Reading a nanobody interface with ThiS, edit by edit

The target is ThiS from Vibrio, a small sulfur carrier protein in thiamine biosynthesis. The site in question spans strands, the loops beside them and a short stretch of helix.

Target sequence: MTLSEQQTTQMTTADLDVITIVINDQSHQVVSESNLQQIISQFALPEMGCVFAINNNVVPRSEWASTVLSQGDSISLFQAIAGG

Starting nanobody: EVQLVESGGGLVQPGGSLRLSCAASGFTFIILLMAWYRQAPGKGRELVAGIDIYDEIEYADSVKGRFTISRDNAKNTLYLQMNSLRPEDTAVYYCAAIAAGSYNYPSPGAYWGQGTLVTVSS

The two are predicted to dock like this:
Amino acid sequence: MTLSEQQTTQMTTADLDVITIVINDQSHQVVSESNLQQIISQFALPEMGCVFAINNNVVPRSEWASTVLSQGDSISLFQAIAGG
Amino acid sequence: EVQLVESGGGLVQPGGSLRLSCAASGFTFIILLMAWYRQAPGKGRELVAGIDIYDEIEYADSVKGRFTISRDNAKNTLYLQMNSLRPEDTAVYYCAAIAAGSYNYPSPGAYWGQGTLVTVSS
């Protein structure tokens, strides 16, 4: 039986293994240990013609799947194509 | 004041080859990505190939194995080698860049060339 339910009963502390990140100035909760490729997929972000940066540091495409997000990380997306 | 000028377009038969060039000038900024896009008549503009600041390359599925993007940093020139050309590759090809407006990244901008026409026809 699980005995790891030592929760504070006041606040919602039942969010297991989540962190808060910012994507283009909007806060989101994601599973802890999420990598950038998972975030791109989860939020259906464009991948082609795009540059992603975490905390103003560009993350190379080859490193998206190995770049793990931390609490409070800010993700910026830049595109060459004007939106539609 | 980033300027991009494409060249190398023309008429070519199916199965032929062309090499496009994009001369970049006026760069006082950090270039985050350079890319080739194309727009066929009556269609939207689509990415063909891109190369980022770390030389990581991407290709549209329709051109993989036939097109090669490269860059000569000494000449600030982007290239697209197009082999095994097909009629469906007919389009205006555009060079594009994403560059930071200052040496930090708060306001990167998108810059476009004028386009160069590639026609693949018998």

Numbering runs sequentially along each chain, without an antibody scheme. Every structure and every effect on binding here is a computational prediction, and none is measured.

At the start, the binder's CDR1 lies on target G49 and V51, CDR2 reaches target M48, V58 and P60 to S62, and CDR3 covers target N56 and F78 to A80. Framework residues also touch target M48, G49, A80 and I81. Each mutant is made from the best design so far, called the template.

What happens with E to D at position 56 and Y to N at position 105? Binder E56 rests on target R61 and hydrogen bonds to S62, while binder Y105 touches target N56. The mutant is predicted to bind far worse, and it has no reliable placement on the target. The shorter side chains may fail to reach their partners, though neither edit is tested alone.

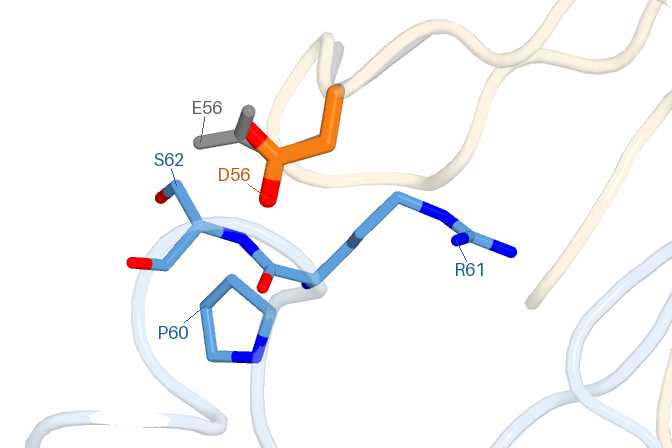
E to D at position 56, overlaid on the template's pose, with the old side chain gray, the new one orange and target P60, R61 and S62 blue. Throughout, dashed lines are the polar contacts of just the one model drawn; the description keeps to bonds found in a majority of the models.

How about Y to W at position 59 with A to L at position 110? Binder Y59 only grazes target M48, and binder A110 sits against target A80. The pair is predicted to diminish binding and leaves the pose uncertain. Both edits add bulk, so crowding is a plausible cause.

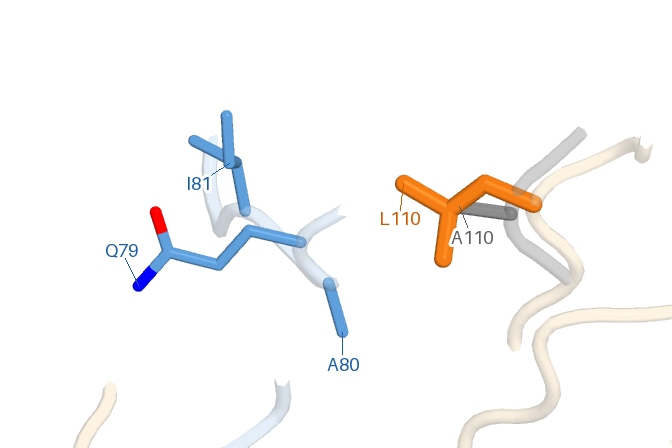
A to L at position 110, beside target Q79, A80 and I81.

What if CDR3 takes Y to D at position 103, Y to V at position 105 and P to A at position 108? Binder Y103 has no steady partner, Y105 touches target N56, and P108 meets target F78. This mutant is predicted to bind better and becomes the template. Binder V105 now reaches target F78 as well as N56, A108 stays on that ring, and D103 remains free. Binder Y54 also gains a hydrogen bond to the backbone of target V58. Compact side chains may fit around target F78 more comfortably, but the credit belongs to the set.

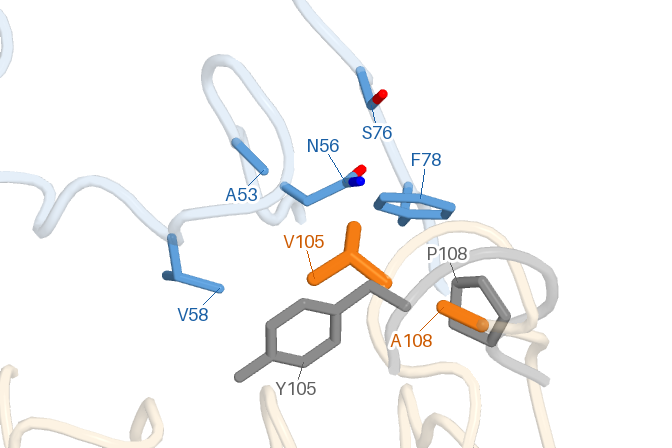
Y to V at position 105 and P to A at position 108, near target N56, V58 and F78.

What follows from L to Y at position 32 and A to S at position 108? Binder L32 lies against target V51 and V58, and binder A108 against target F78. Predicted binding falls sharply, and no dependable pose emerges. These target side chains are nonpolar, so they may accept a bulky phenol or an added hydroxyl poorly.

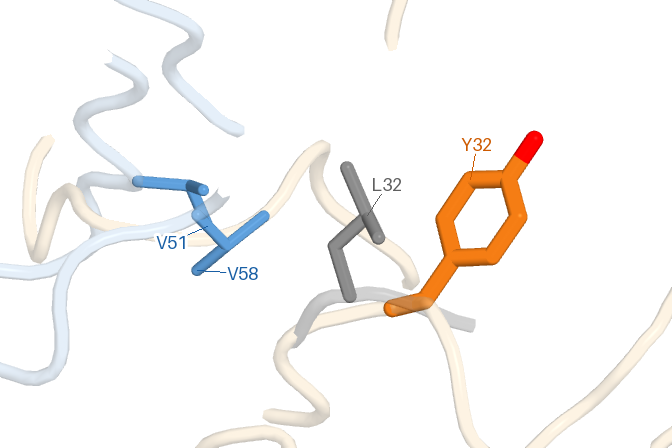
L to Y at position 32, overlaid on the template's pose, with target V51 and V58.

How does the template respond to E to N at position 56, N to D at position 104 and A to S at position 110? Binder E56 touches target P60 and hydrogen bonds to S62 and to the backbone of R61 and S62. Binder N104 has no steady contact, and A110 touches target A80. The mutant is predicted to bind worse. Binder N56 rests on target R61 without those bonds, S110 stays on target A80, and D104 finds no partner. Binder Y54 also lets go of target V58. The lost bonds may matter in this combination, but the contacts single out no edit.

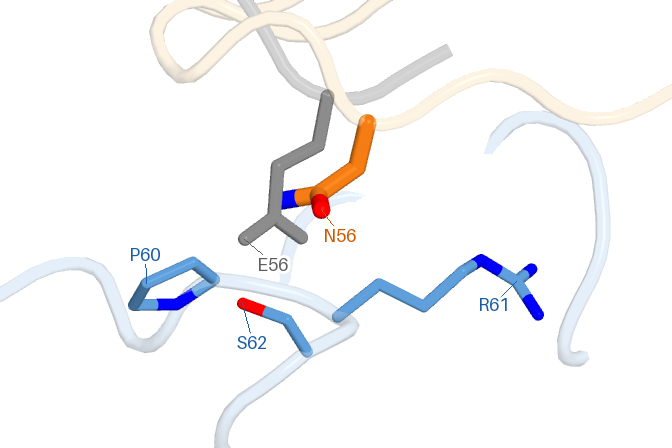
E to N at position 56, facing target P60, R61 and S62.

What about L to F at position 33, D to N at position 52 and Y to L at position 54? Binder L33 covers target G49 and V51, and binder D52 skims target P60 and R61. Binder Y54 touches target P60 and V58, bonding to the latter's backbone. Together the edits are predicted to diminish binding. Binder F33 keeps the same partners, N52 has none, and L54 retains only target P60, while binder E56 gains contact with target R61. CDR2 may be giving up polar interactions with little in return.

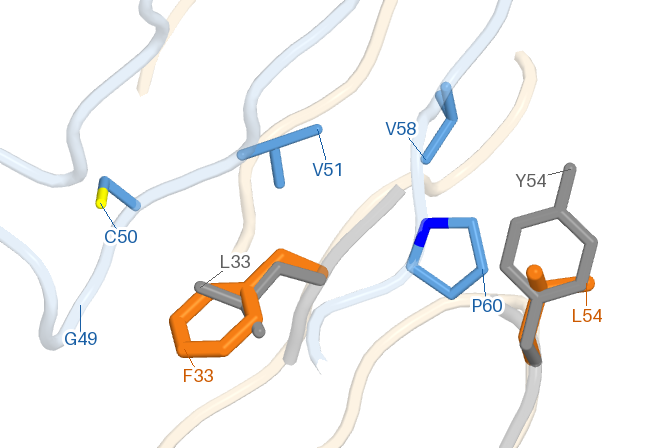
L to F at position 33 and Y to L at position 54, with target G49, V51, V58 and P60.

What comes of L to T at position 33 and I to H at position 98? Binder L33 touches target G49 and V51, while binder I98 nestles among target V51, F78, Q79 and A80. The result is predicted to bind far worse, with no settled pose. Both edits bring polar groups to a largely nonpolar patch, where shedding their water is probably costly.

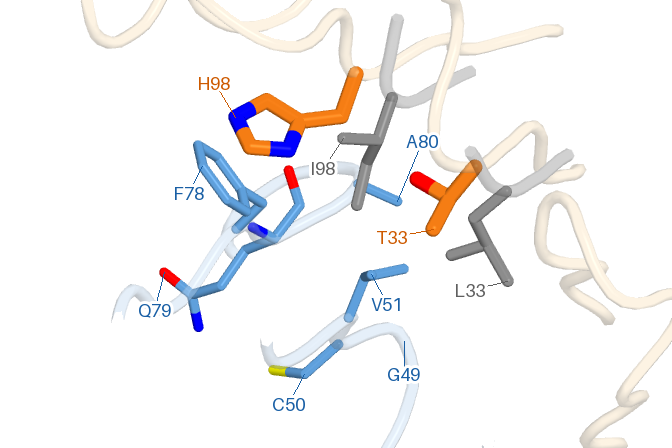
I to H at position 98 and L to T at position 33, with target G49, V51, F78 and A80.

Where do L to A at position 32, E to L at position 58 and A to T at position 108 lead? Binder L32 touches target V51 and V58, and binder A108 touches target F78. Binder E58 lies on target M48, bonds to the G49 backbone and forms a salt bridge with R61. A large loss of binding is predicted, and the placement is unreliable. Leucine can make neither polar interaction of the glutamate, a likely cost, although the other edits may contribute.

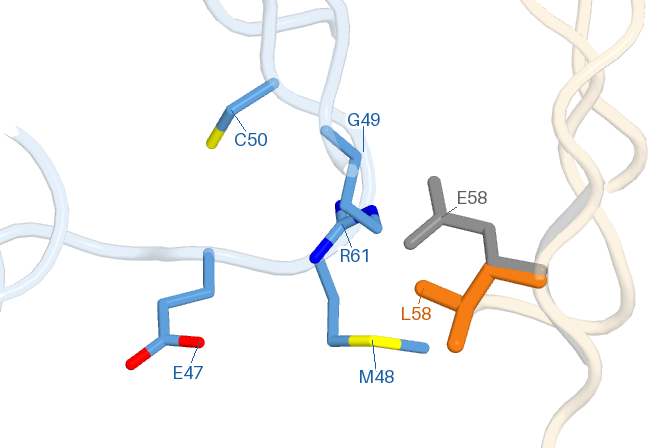
E to L at position 58, overlaid on the template's pose, with target M48, G49 and R61.

What would you expect from D to G at position 52, E to Y at position 56 and I to L at position 98? Binder D52 brushes target P60 and R61, binder E56 bonds to target R61 and S62, and binder I98 occupies the patch around target F78. The mutant is predicted to bind far worse and has no trustworthy pose. Leucine keeps isoleucine's size but branches differently, so shape may matter, yet the CDR2 edits could equally be responsible.

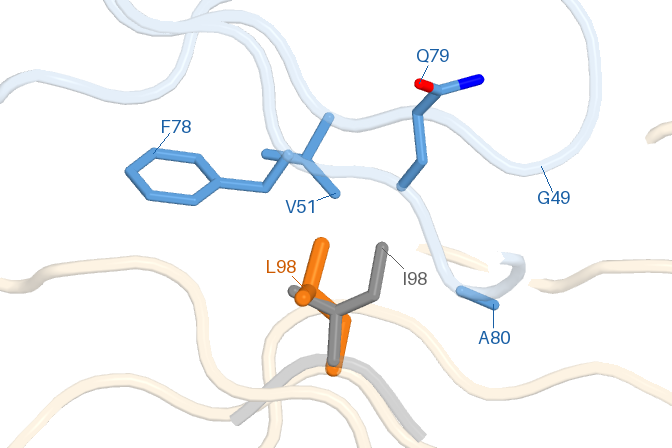
I to L at position 98, overlaid on the template's pose, with target V51, F78, Q79 and A80.

And L to A at position 32, I to N at position 98 and P to Q at position 106? Binder L32 and I98 share target V51 and extend to V58 and F78 respectively, while binder P106 touches target N56. These edits are predicted to diminish binding greatly, leaving no clear docking position. Removing nonpolar cover from around target V51 is a likely reason.

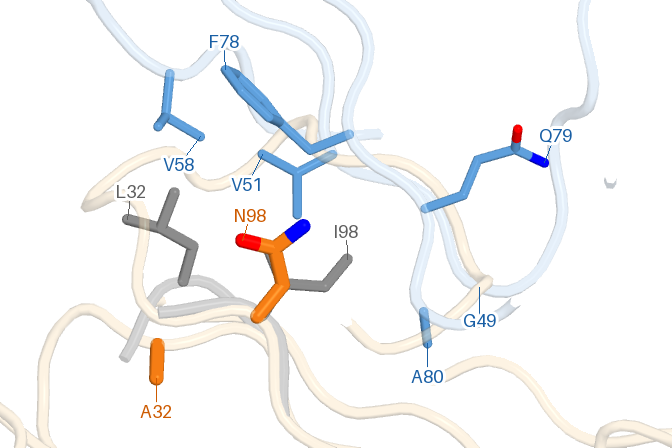
I to N at position 98 and L to A at position 32, overlaid on the template's pose, with target V51, V58 and F78.

How do A to Y at position 96, I to W at position 98 and V to M at position 105 fare? Binder A96 just reaches target A80, binder I98 contacts target V51 and F78 to A80, and binder V105 meets target N56 and F78. The mutant is predicted to bind much worse, and its pose is uncertain. All three side chains grow, which suggests that room here is limited.

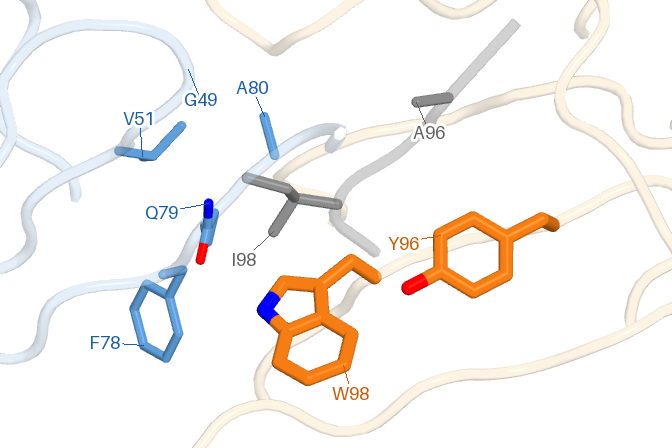
I to W at position 98 and A to Y at position 96, with target V51, F78, Q79 and A80.

What if Y to D at position 54 joins two reversions, V to Y at position 105 and A to P at position 108? Binder Y54 engages target V58 and P60, binder V105 touches target N56 and F78, and binder A108 shares that ring. This combination is predicted to bind worse. Binder D54 touches target P60 and bonds to S62, but sits near the like charge of target E63. Binder Y105 has no steady contact, while P108 stays on target F78. Binder E56 loses its hydrogen bonds, though D52 gains one to the backbone of target R61. Both charge repulsion and looser CDR3 packing could contribute.

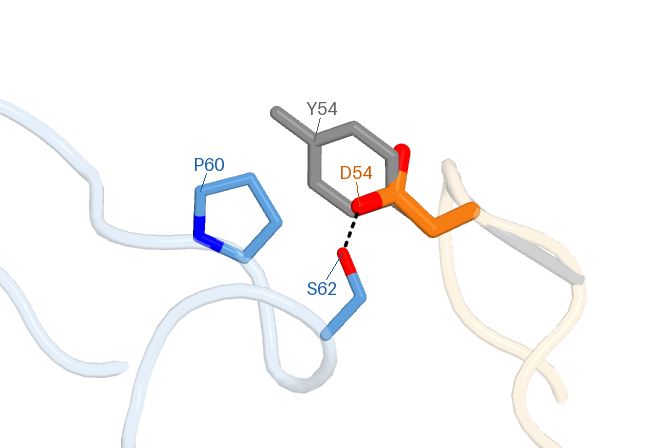
Y to D at position 54, with the template overlaid on the mutant's pose, near target P60 and S62.

What is the effect of F to L at position 29, L to Y at position 33 and E to N at position 56? Binder F29 has no steady contact, L33 covers target G49 and V51, and binder E56 bonds to target R61 and S62. The edits are predicted to boost binding, and all three pass into the template. Binder Y33 keeps the packing and adds a hydrogen bond to the backbone of target G49. Binder L29 stays free, binder N56 rests on target R61, and binder I98 and V105 gain target C50 and V58 respectively, while binder Y54 releases target V58. The tyrosine's new bond, which phenylalanine's side chain cannot make, is a plausible benefit. The same edit at position 56 appears in an earlier losing mutant, so the accompanying edits seem to matter.

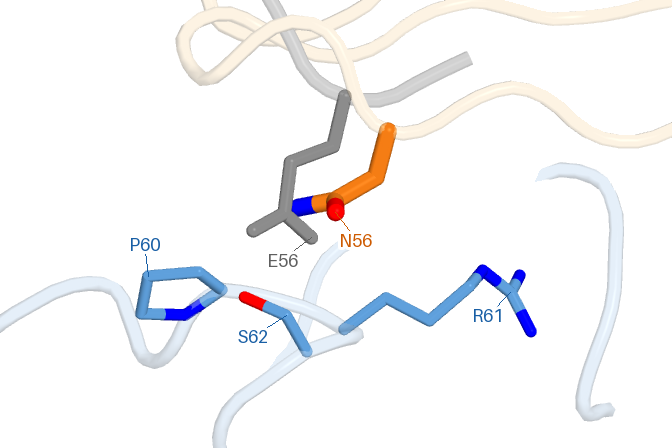
E to N at position 56, beside target P60, R61 and S62.

What do Y to G at position 54 and A to S at position 110 bring? Binder Y54 now touches only target P60, and binder A110 touches target A80. The mutant is predicted to bind better and takes over as the template. Binder G54 hardly reaches target P60, and binder S110 stays on target A80. Nearby, binder D52 gains a hydrogen bond to the backbone of target R61, and binder N56 gains one to target S62. Glycine may let CDR2 settle against the helix, though its effect cannot be separated from the serine's.

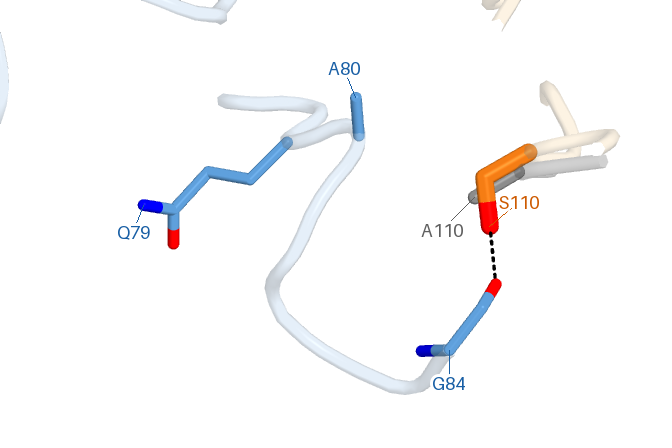
A to S at position 110, with target Q79, A80 and G84.

How about D to S at position 52, I to V at position 53 and S to D at position 107? Binder D52 bonds to the backbone of target R61, binder I53 grazes target V58 and P60, and binder S107 skims target F78. The set is predicted to diminish binding sharply. Binder V53 rests on target P60, but S52 and D107 of the binder lack steady partners, and binder N56 loses target S62. The hydrogen bonds to the helix may depend on one another.

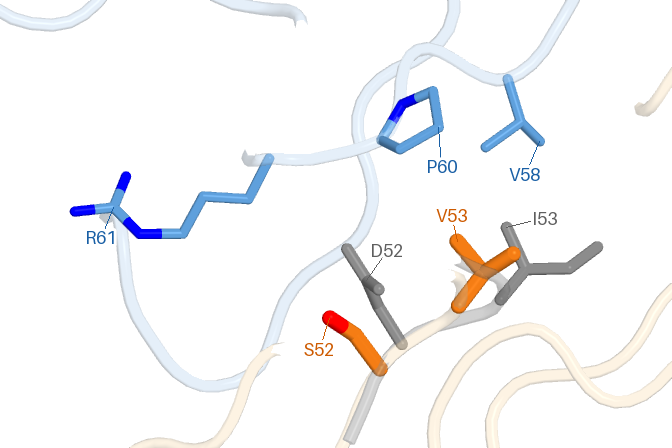
I to V at position 53 and D to S at position 52, with target V58, P60 and R61.

What results from E to V at position 58, N to Q at position 104 and S to F at position 110? Binder E58 engages target M48, G49 and R61, binder N104 brushes target N56, and binder S110 touches target A80. This mutant is predicted to bind far worse and cannot be placed with confidence. Valine cannot form the salt bridge, and phenylalanine may crowd target A80.

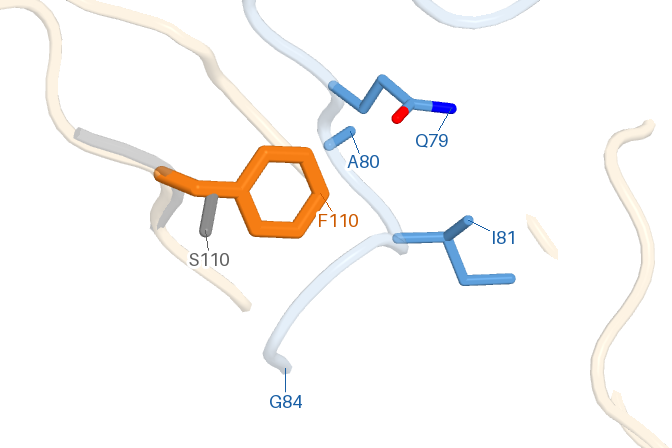
S to F at position 110, overlaid on the template's pose, with target Q79, A80 and I81.

What happens with Y to E at position 33, E to Y at position 58 and P to L at position 106? Binder Y33 and E58 both bond to the backbone of target G49, with the first also covering target V51 and the second pairing with target R61. Binder P106 lightly touches target N56. Much worse binding is predicted, without a reliable pose. Swapping the ring and the charge probably separates each from its partner, and losing the proline may also alter CDR3.

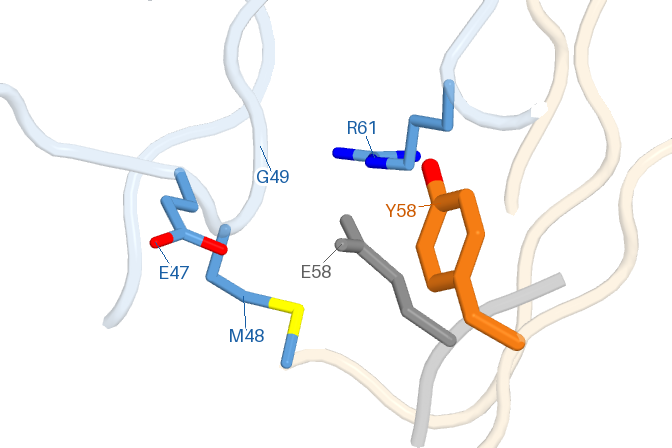
E to Y at position 58, with target E47, M48, G49 and R61.

The best design overall is the template that gains G54 and S110, and it is predicted to bind far better than the start, with a confidently modelled interface. It also carries L29, Y33, N56, D103, V105 and A108.

Final nanobody: EVQLVESGGGLVQPGGSLRLSCAASGFTLIILYMAWYRQAPGKGRELVAGIDIGDNIEYADSVKGRFTISRDNAKNTLYLQMNSLRPEDTAVYYCAAIAAGSDNVPSAGSYWGQGTLVTVSS

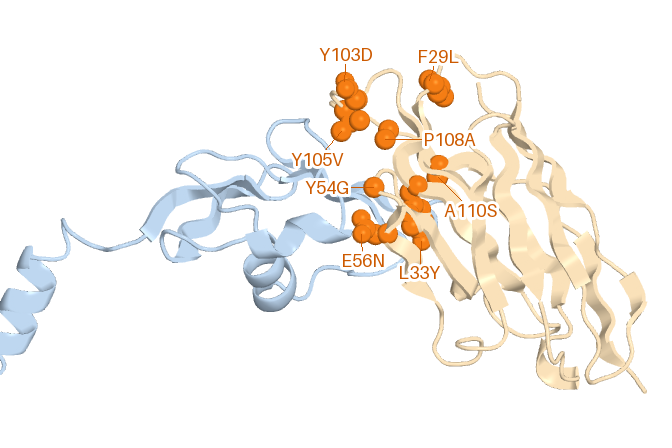
The whole final complex, with the target pale blue, the binder pale orange and the side chains that differ from the start as orange spheres.

The predictions favor a closely fitted nonpolar center. Binder I98 lies among target C50, V51 and F78 to A80, and binder L32 covers target V51 and V58. Compact V105 and A108 on the binder meet target F78, with V105 also bonding backbone to backbone with target N56. Binder position 110 suits a small side chain, alanine or serine. The framework residues Y37, R45, L47 and W112 complete the contact around target M48, A80 and I81, although no mutant tests them.

Around that center, the predictions favor polar groups with definite partners: a tyrosine at binder position 33 for the backbone of target G49, and a glutamate at position 58 for that backbone and the charge of target R61. Binder D52 and N56, with glycine at position 54, supply hydrogen bonds to target R61 and S62. The predictions disfavor mutants that replace binder L32, E58 or I98, add bulk near target A80, or put an acid near target E63. Because every mutant combines edits, these preferences are firmer for the combinations than for any single residue.